Mutating a minibinder against the mechanosensitive channel MscS

A phenylalanine on one of the target's strands is the most distinctive residue of this site, with aliphatic side chains nearby and an aspartate in the adjoining loop. The target was the mechanosensitive ion channel protein MscS from Bacteroidales, possibly just one domain of it, and the binder was a two-helix protein of 68 residues. All structures and binding changes here were predicted by a computational model, and none was observed experimentally.

Target sequence: MSGRLRVGDYIECDGIRGKVDNITYQSTQIEAVDGSIMAFPNSSLFAKNFKNLTRNNSYEFLGLPVGVAYGTDVEHARKVILNALAPLRKSDKFGRQVVEEKYGIQVVLNGFGDSSVDLVVKQYVLVDQRTGYIAAANERIYNALNASGIEIPFPQRDLNIRQMPSSDAN

Starting binder: SHHHMSSEQKRSLIAQLKRRIKRLERRYKRLKELLKNGGDSPAIKAKMKRVAKNLANMFKFLKRLIKQ

This is the structural model for those sequences.
């Protein structure tokens, strides 16, 4: 038990992923991504093929959306973002690389909105560091874009959702 | 690294941006008709101004994207 599973570990079993919230002699409780608490009898859980995503040093793909104004030099924005994220590529306190080094961090032009050029920051991140990484990355990107004078556009409300089909719906 | 887009990626983005421009041009036209038919509205005028600014910036971006 203790060598395979600890409170705070992220596990996946039967396609259900969750963070171990509590372990008793008889059961293991996990908090699923929707916030629900599920309990598994320990005998049942360990008879199954479950994955310990924390102890396996599992990485997951992360795509962070970043919108910039249409007047922006995309190459400049890419450099600003990559520089802002460089400190987050460090090892965690257990010597694990938070960002998977094989793939690194990529900033790609993903598409276009009404007010924005839509970029995506792509990386693979340790599953158990993912939430902290997202928060730190978003803050660093926001601050760096602002400090560099790169405009982050406000979303414009799309009135087309409120326009029912008109006679010239083309 | 991949600072340069492939020709296929570039064509896809150009097509996407052109479609977005056309959609926003139609929106501008519809706002203009609403203003004409519904009387003077500061809210509609403000939205038309923002849409026009975005269109101008989209055309500049499109020109730059094609030139790459």

Each mutant was built on and compared with the template, meaning the best design up to that point. Mutations always refer to the binder.

1. Leucine 13, in the first helix, was changed to lysine. The leucine had packed against the target's Leu109 and Phe112. The mutant was predicted to bind worse than the template and was dropped. It could not be placed reliably on the target, probably because a charged amine was a poor partner for two nonpolar side chains.

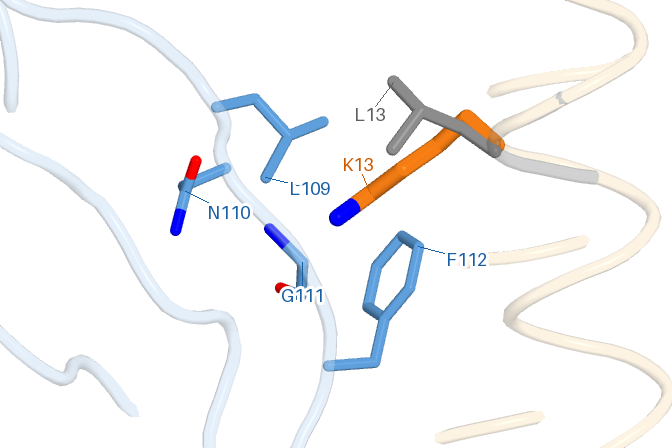
Leucine 13 to lysine, overlaid on the template's pose by target Leu109 and Phe112, with the old side chain gray, the new one orange and target residues blue. Only one of the repeated predictions is pictured each time, with dashes for its possible hydrogen bonds; a bond that most other predictions lack is treated as absent in the text.

2. Lysine 10, a first-helix residue with no consistent target contact, was mutated to leucine. Predicted affinity was about the same, so the template stayed. The leucine made no lasting contact either, which likely explained why losing the charge mattered so little.

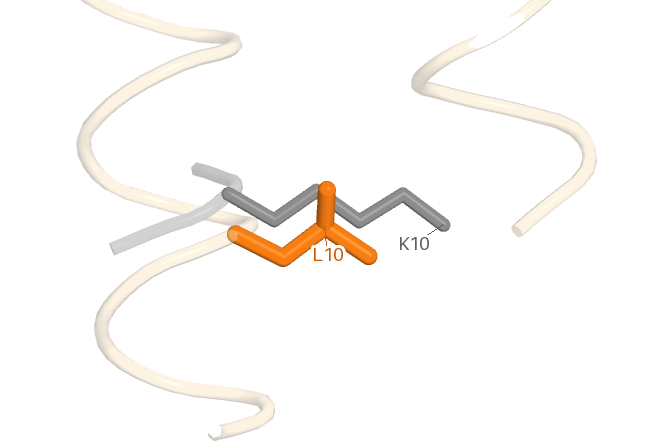
Lysine 10 to leucine, with no target residue near enough to draw.

3. Three mutations came together: leucine 17 to alanine, arginine 26 to aspartate and leucine 65 to phenylalanine. Leu17 had rested on the target's Tyr70 and Phe112, Arg26 had no regular partner, and Leu65, in the second helix, only grazed Phe112. This mutant scored far below the template and was discarded. Its position on the target was uncertain. Alanine may have left a gap beside the two rings, but the charge reversal or the added bulk could also have been responsible.

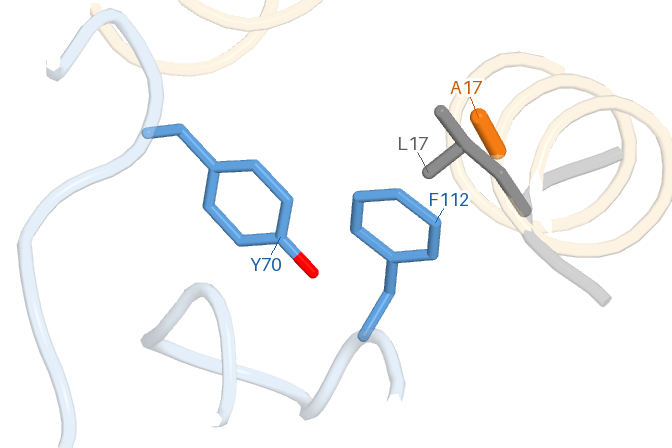
Leucine 17 to alanine, beside target Tyr70 and Phe112.

4. The first helix received arginine 23 to glutamine, leucine 24 to methionine and arginine 27 to leucine. Arg23 had no stable contact, Leu24 brushed the target's Asp114, and Arg27 lightly touched its Arg157 and Asp158. The predicted effect was neutral, and none was kept. Met24 packed against Asp114 and Leu27 against the target's Ile161, while Gln23 stayed free. The extra packing may have been worth little, or been offset by losing two positive charges near aspartates.

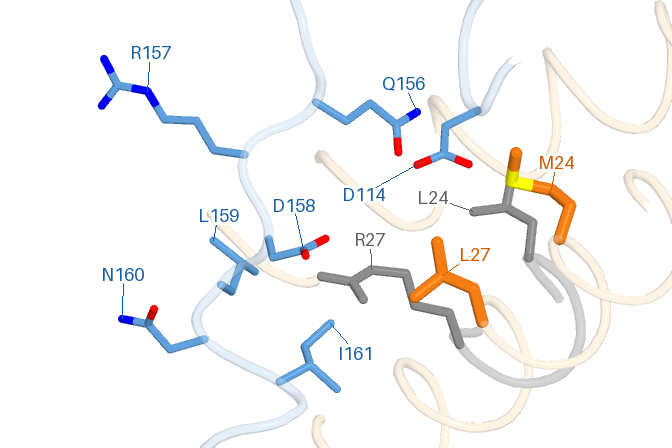
Arginine 27 to leucine and leucine 24 to methionine, near target Asp114 and the stretch from Gln156 to Ile161.

5. Leucine 24, with its glancing contact to the target's Asp114, was changed to glutamine. The mutant scored above the template and replaced it. Gln24 hydrogen-bonded to the target's Gln156 and to the backbone of Asp114, and the binder's Arg23 gained a salt bridge to Asp114. An amide probably suited these polar loops because it offered hydrogen bonds that leucine and methionine could not.

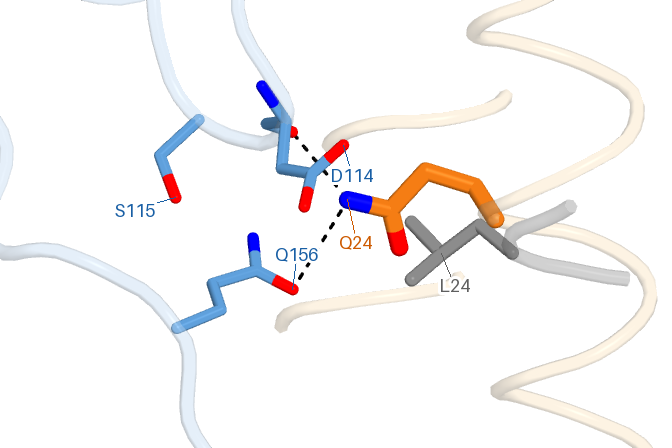
Leucine 24 to glutamine, with target Asp114, Ser115 and Gln156.

6. This mutant combined leucine 13 to tyrosine, leucine 17 to phenylalanine and leucine 31 to phenylalanine, all in the first helix. Leu13 and Leu17 had shared the target's Phe112, also touching Leu109 and Tyr70 respectively, while Leu31 had no persistent contact. Predicted affinity was far lower, and the template was retained. No dependable binding pose emerged. Two new rings around Phe112 may have crowded it, although no single mutation could be blamed.

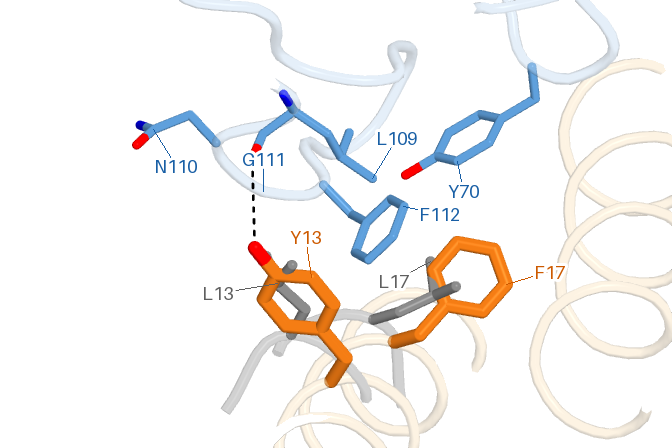
Leucine 13 to tyrosine and leucine 17 to phenylalanine, near target Tyr70, Leu109 and Phe112.

7. Leucine 13 to lysine was tried again, now alongside Gln24. The leucine had still been lying against the target's Leu109 and Phe112. The predicted effect was strongly negative, and the mutant was set aside. Again there was no trustworthy pose, suggesting that the hydrogen bonds at position 24 could not compensate for a charge on this hydrophobic patch.

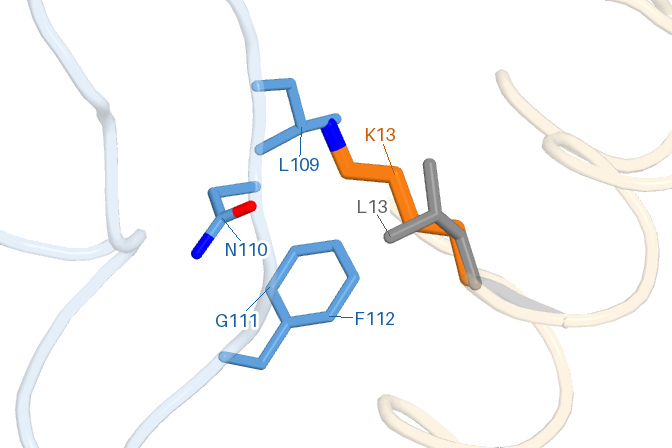
Leucine 13 to lysine, superposed on the template's pose near target Leu109, Asn110, Gly111 and Phe112.

8. Leucine 34, late in the first helix and touching the target's Ile161, was shortened to valine. The mutant scored level with the template and was not adopted. Valine had no regular contact, and the binder's Lys47 also lost its packing on the target's Leu159. Both contacts apparently contributed little.

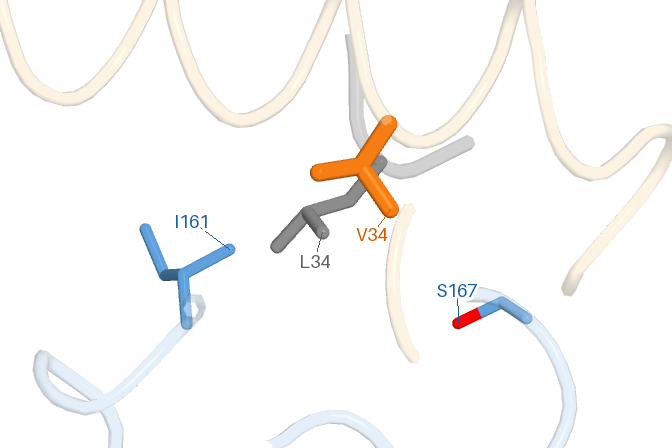
Leucine 34 to valine, with target Ile161 and Ser167.

9. Leucine 13 was mutated to phenylalanine, at the spot where it met the target's Leu109 and Phe112. This mutant was predicted to bind better and became the template. The ring kept both partners and added the target's Asn110, although the binder's Phe61 lost a contact with Leu109. A broader nonpolar side chain probably covered the strand more fully. The result also suggested that a ring at position 13 was not in itself the problem in mutant 6.

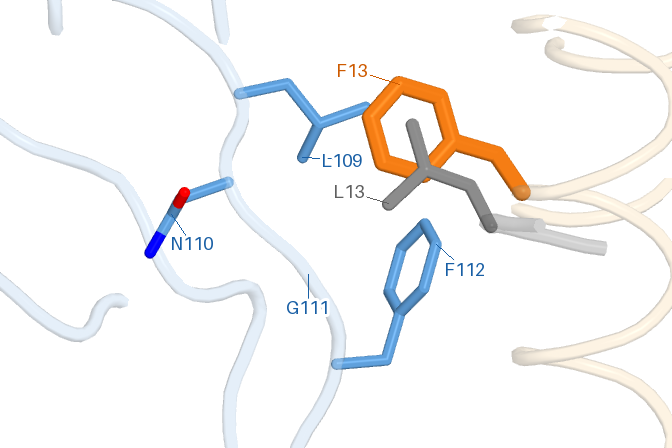
Leucine 13 to phenylalanine, against target Leu109, Asn110, Gly111 and Phe112.

10. Leucine 34, which had no stable target contact in this template, was changed to phenylalanine. Predicted affinity hardly moved, and leucine stayed. The ring reached the target's Gln163 and Met164, but these lay toward the end of the chain and may have been too mobile to offer useful packing.

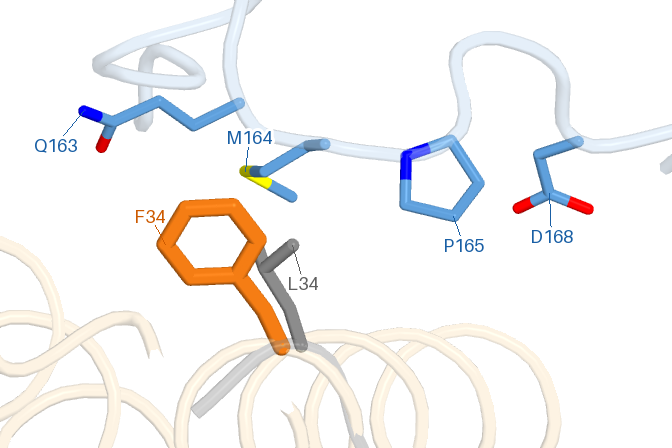
Leucine 34 to phenylalanine, near target Gln163, Met164 and Pro165.

11. Arginine 20, in the first helix, was mutated to tryptophan. The arginine had hydrogen-bonded to the backbone of the target's Phe112, packed against Phe112 and Gly113, and formed a salt bridge with Asp114. The mutant was predicted to bind much worse and was rejected. It had no well-defined placement on the target. Tryptophan could not supply the salt bridge, and its rigid rings probably fitted poorly where a flexible, charged side chain had lain.

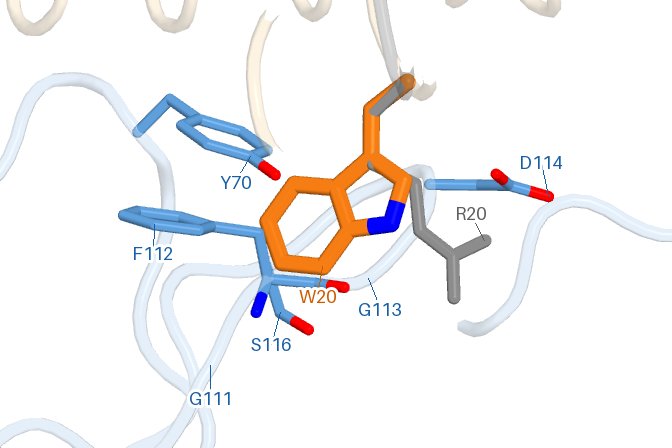
Arginine 20 to tryptophan, laid onto the template's pose near target Phe112, Gly113 and Asp114.

12. Phenylalanine 13, which covered the target's Leu109, Asn110 and Phe112, was changed to histidine. The mutant scored below the template, so phenylalanine remained. His13 still touched Leu109 and Phe112 but lost Asn110, while the binder's Arg30 gained a salt bridge to the target's Asp158. The smaller, more polar ring likely made a poorer hydrophobic partner, in line with the lysine results.

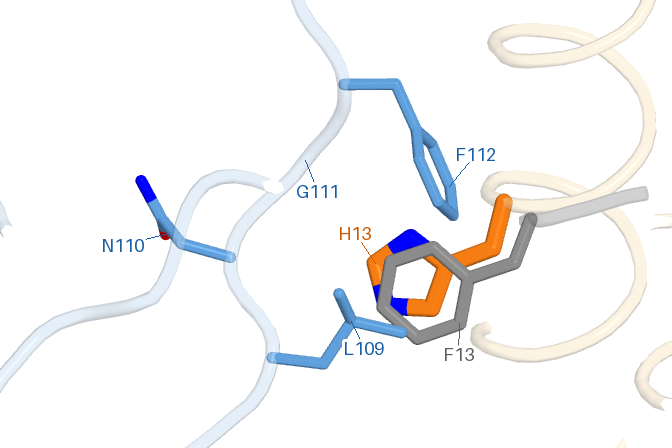
Phenylalanine 13 to histidine, beside target Leu109, Asn110 and Phe112.

13. In the second helix, lysine 47 had packed against the target's Leu159 and was mutated to valine. The predicted effect was negligible, and the template stood. Valine made no consistent contact, supporting the inference from mutant 8 that this packing was dispensable.

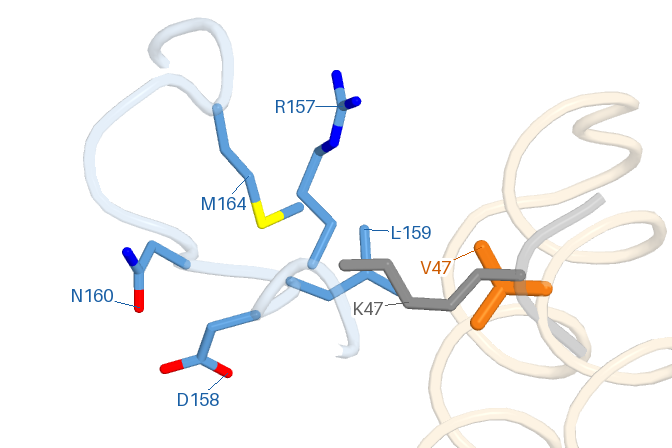
Lysine 47 to valine, near target Arg157, Asp158 and Leu159.

14. Leucine 34, still without a regular partner, was changed to tryptophan. The mutant was predicted to bind about as well as the template and was not carried forward. Trp34 packed against the target's Met164. With valine, phenylalanine and tryptophan all scoring like leucine, size seemed unimportant at this edge of the interface.

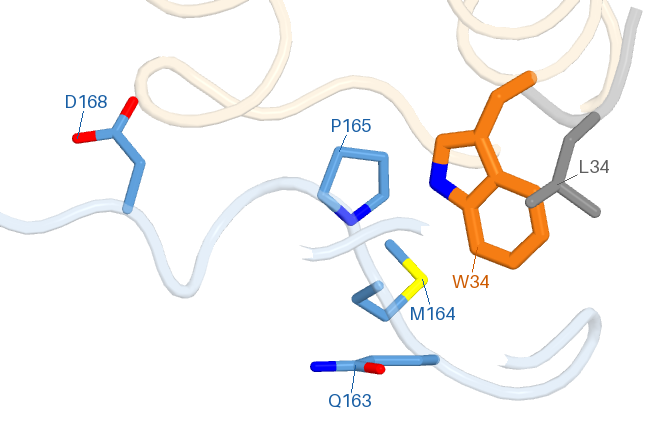
Leucine 34 to tryptophan, with target Gln163, Met164 and Pro165.

15. Histidine 2 to phenylalanine and histidine 4 to tyrosine, both in the N-terminal loop, were combined with lysine 10 to leucine. His2 had just grazed the target's Glu75, and the other two had no lasting contacts. Predicted affinity was higher, and all three entered the template. Tyr4 packed on the target's Val108 and hydrogen-bonded to the backbone of Leu109, Phe2 brushed Leu109, and Leu10 stayed clear. The binder's Met5 and Leu65 also gained packing on Leu109 and Phe112 respectively. Wider coverage of the strand was a plausible reason, especially as Leu10 alone had been neutral earlier, but neither aromatic was tested separately.

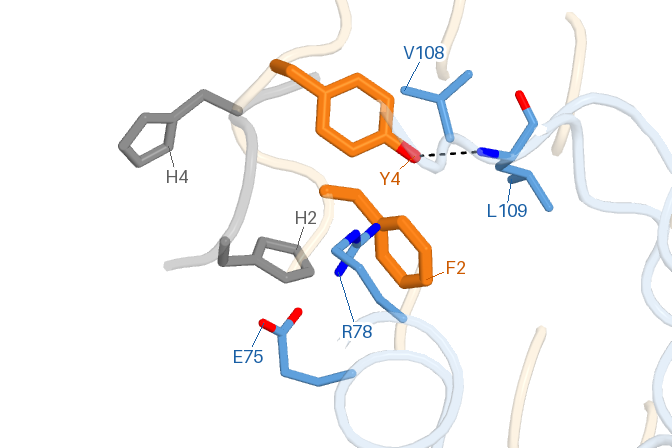
Histidine 4 to tyrosine and histidine 2 to phenylalanine, near target Glu75, Arg78, Val108 and Leu109.

16. Isoleucine 44, a second-helix residue with no stable target contact, was trimmed to valine. This mutant scored on a par with the template and was left behind. Val44 only skimmed the target's Leu159, so removing one carbon probably changed little at the interface.

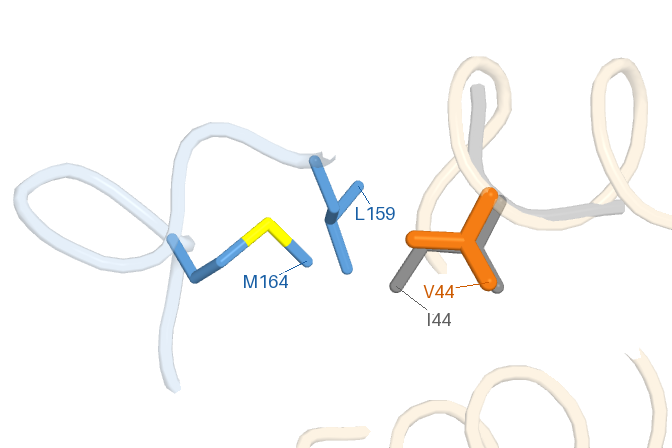
Isoleucine 44 to valine, with the old binder overlaid on the new pose near target Leu159 and Met164.

17. Lysine 29, in the first helix, had no regular target partner and was mutated to alanine. Predicted affinity was essentially unchanged, and lysine was kept. Alanine made no contact either. The binder's Arg27 lost its hydrogen bond to the backbone of the target's Arg157, apparently at little cost.

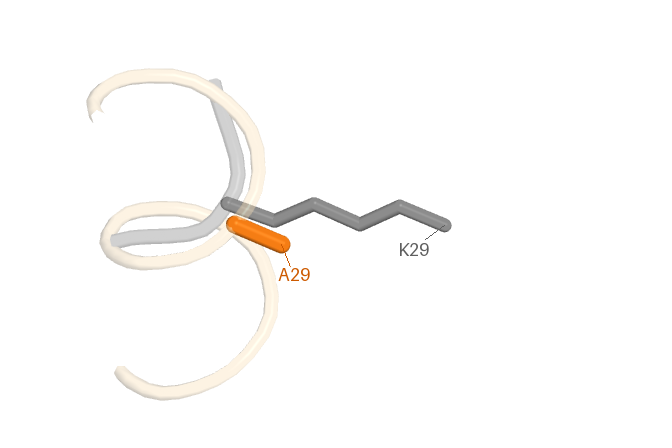
Lysine 29 to alanine, with no target residue within drawing distance.

18. Arginine 23 to lysine was combined with two second-helix mutations, arginine 50 to glutamine and phenylalanine 61 to leucine. Arg23 had formed a salt bridge with the target's Asp114, Arg50 had no consistent contact, and Phe61 had packed on the target's Val74, Phe112 and Val117. The net predicted effect was neutral, leaving the template in place. Lys23 kept the salt bridge, Gln50 stayed free, and Leu61 packed on the target's Tyr70 and Phe112. Three binder residues lost contacts: Leu17 with Tyr70, Arg27 with the Arg157 backbone, and Leu65 with Phe112. Conserving the charge at 23 and the hydrophobicity at 61 may have been enough, though the contacts did not explain why those losses were tolerated.

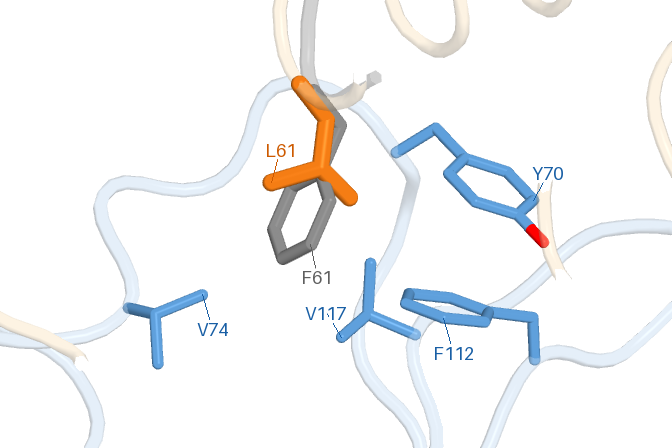
Phenylalanine 61 to leucine, among target Tyr70, Val74, Phe112 and Val117.

The best design overall was mutant 15, which carried Phe2, Tyr4, Leu10, Phe13 and Gln24. It scored far above the starting binder, and its interface was predicted with confidence.

Final binder: SFHYMSSEQLRSFIAQLKRRIKRQERRYKRLKELLKNGGDSPAIKAKMKRVAKNLANMFKFLKRLIKQ

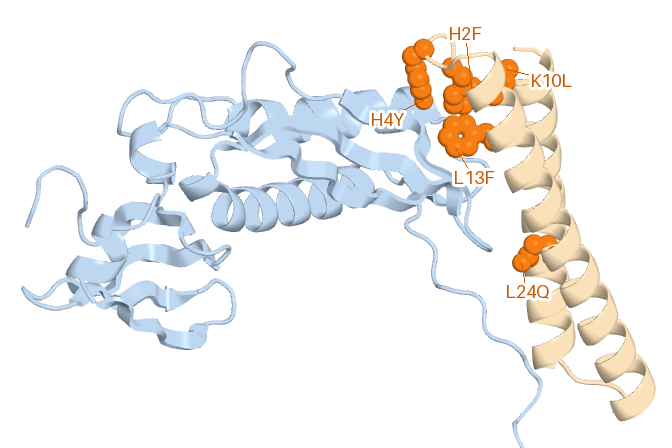
The whole final complex, with the target pale blue, the binder pale orange and side chains that differ from the start as orange spheres.

The predictions favored a hydrophobic cluster around the target's Phe112, Leu109 and Tyr70. Binder position 13 did best with phenylalanine, supported by Leu17, Met58, Phe61 and Leu65, and leucine was tolerated at 61 in one combination. Tyr4 and Met5 extended the coverage along Val108 and Leu109, although the gain there belonged to three mutations together.

Beside that cluster, the predictions favored polar side chains. Arg20 linked the target's Phe112 backbone to Asp114, glutamine at 24 hydrogen-bonded to Gln156, and either arginine or lysine at 23 could pair with Asp114. The mutations tried at binder positions 29, 34, 44 and 47 made little difference.

The predictions argued against lysine or histidine at 13 and tryptophan at 20. They also suggested caution with shrinking or enlarging Leu17, though both changes were tested only alongside other mutations.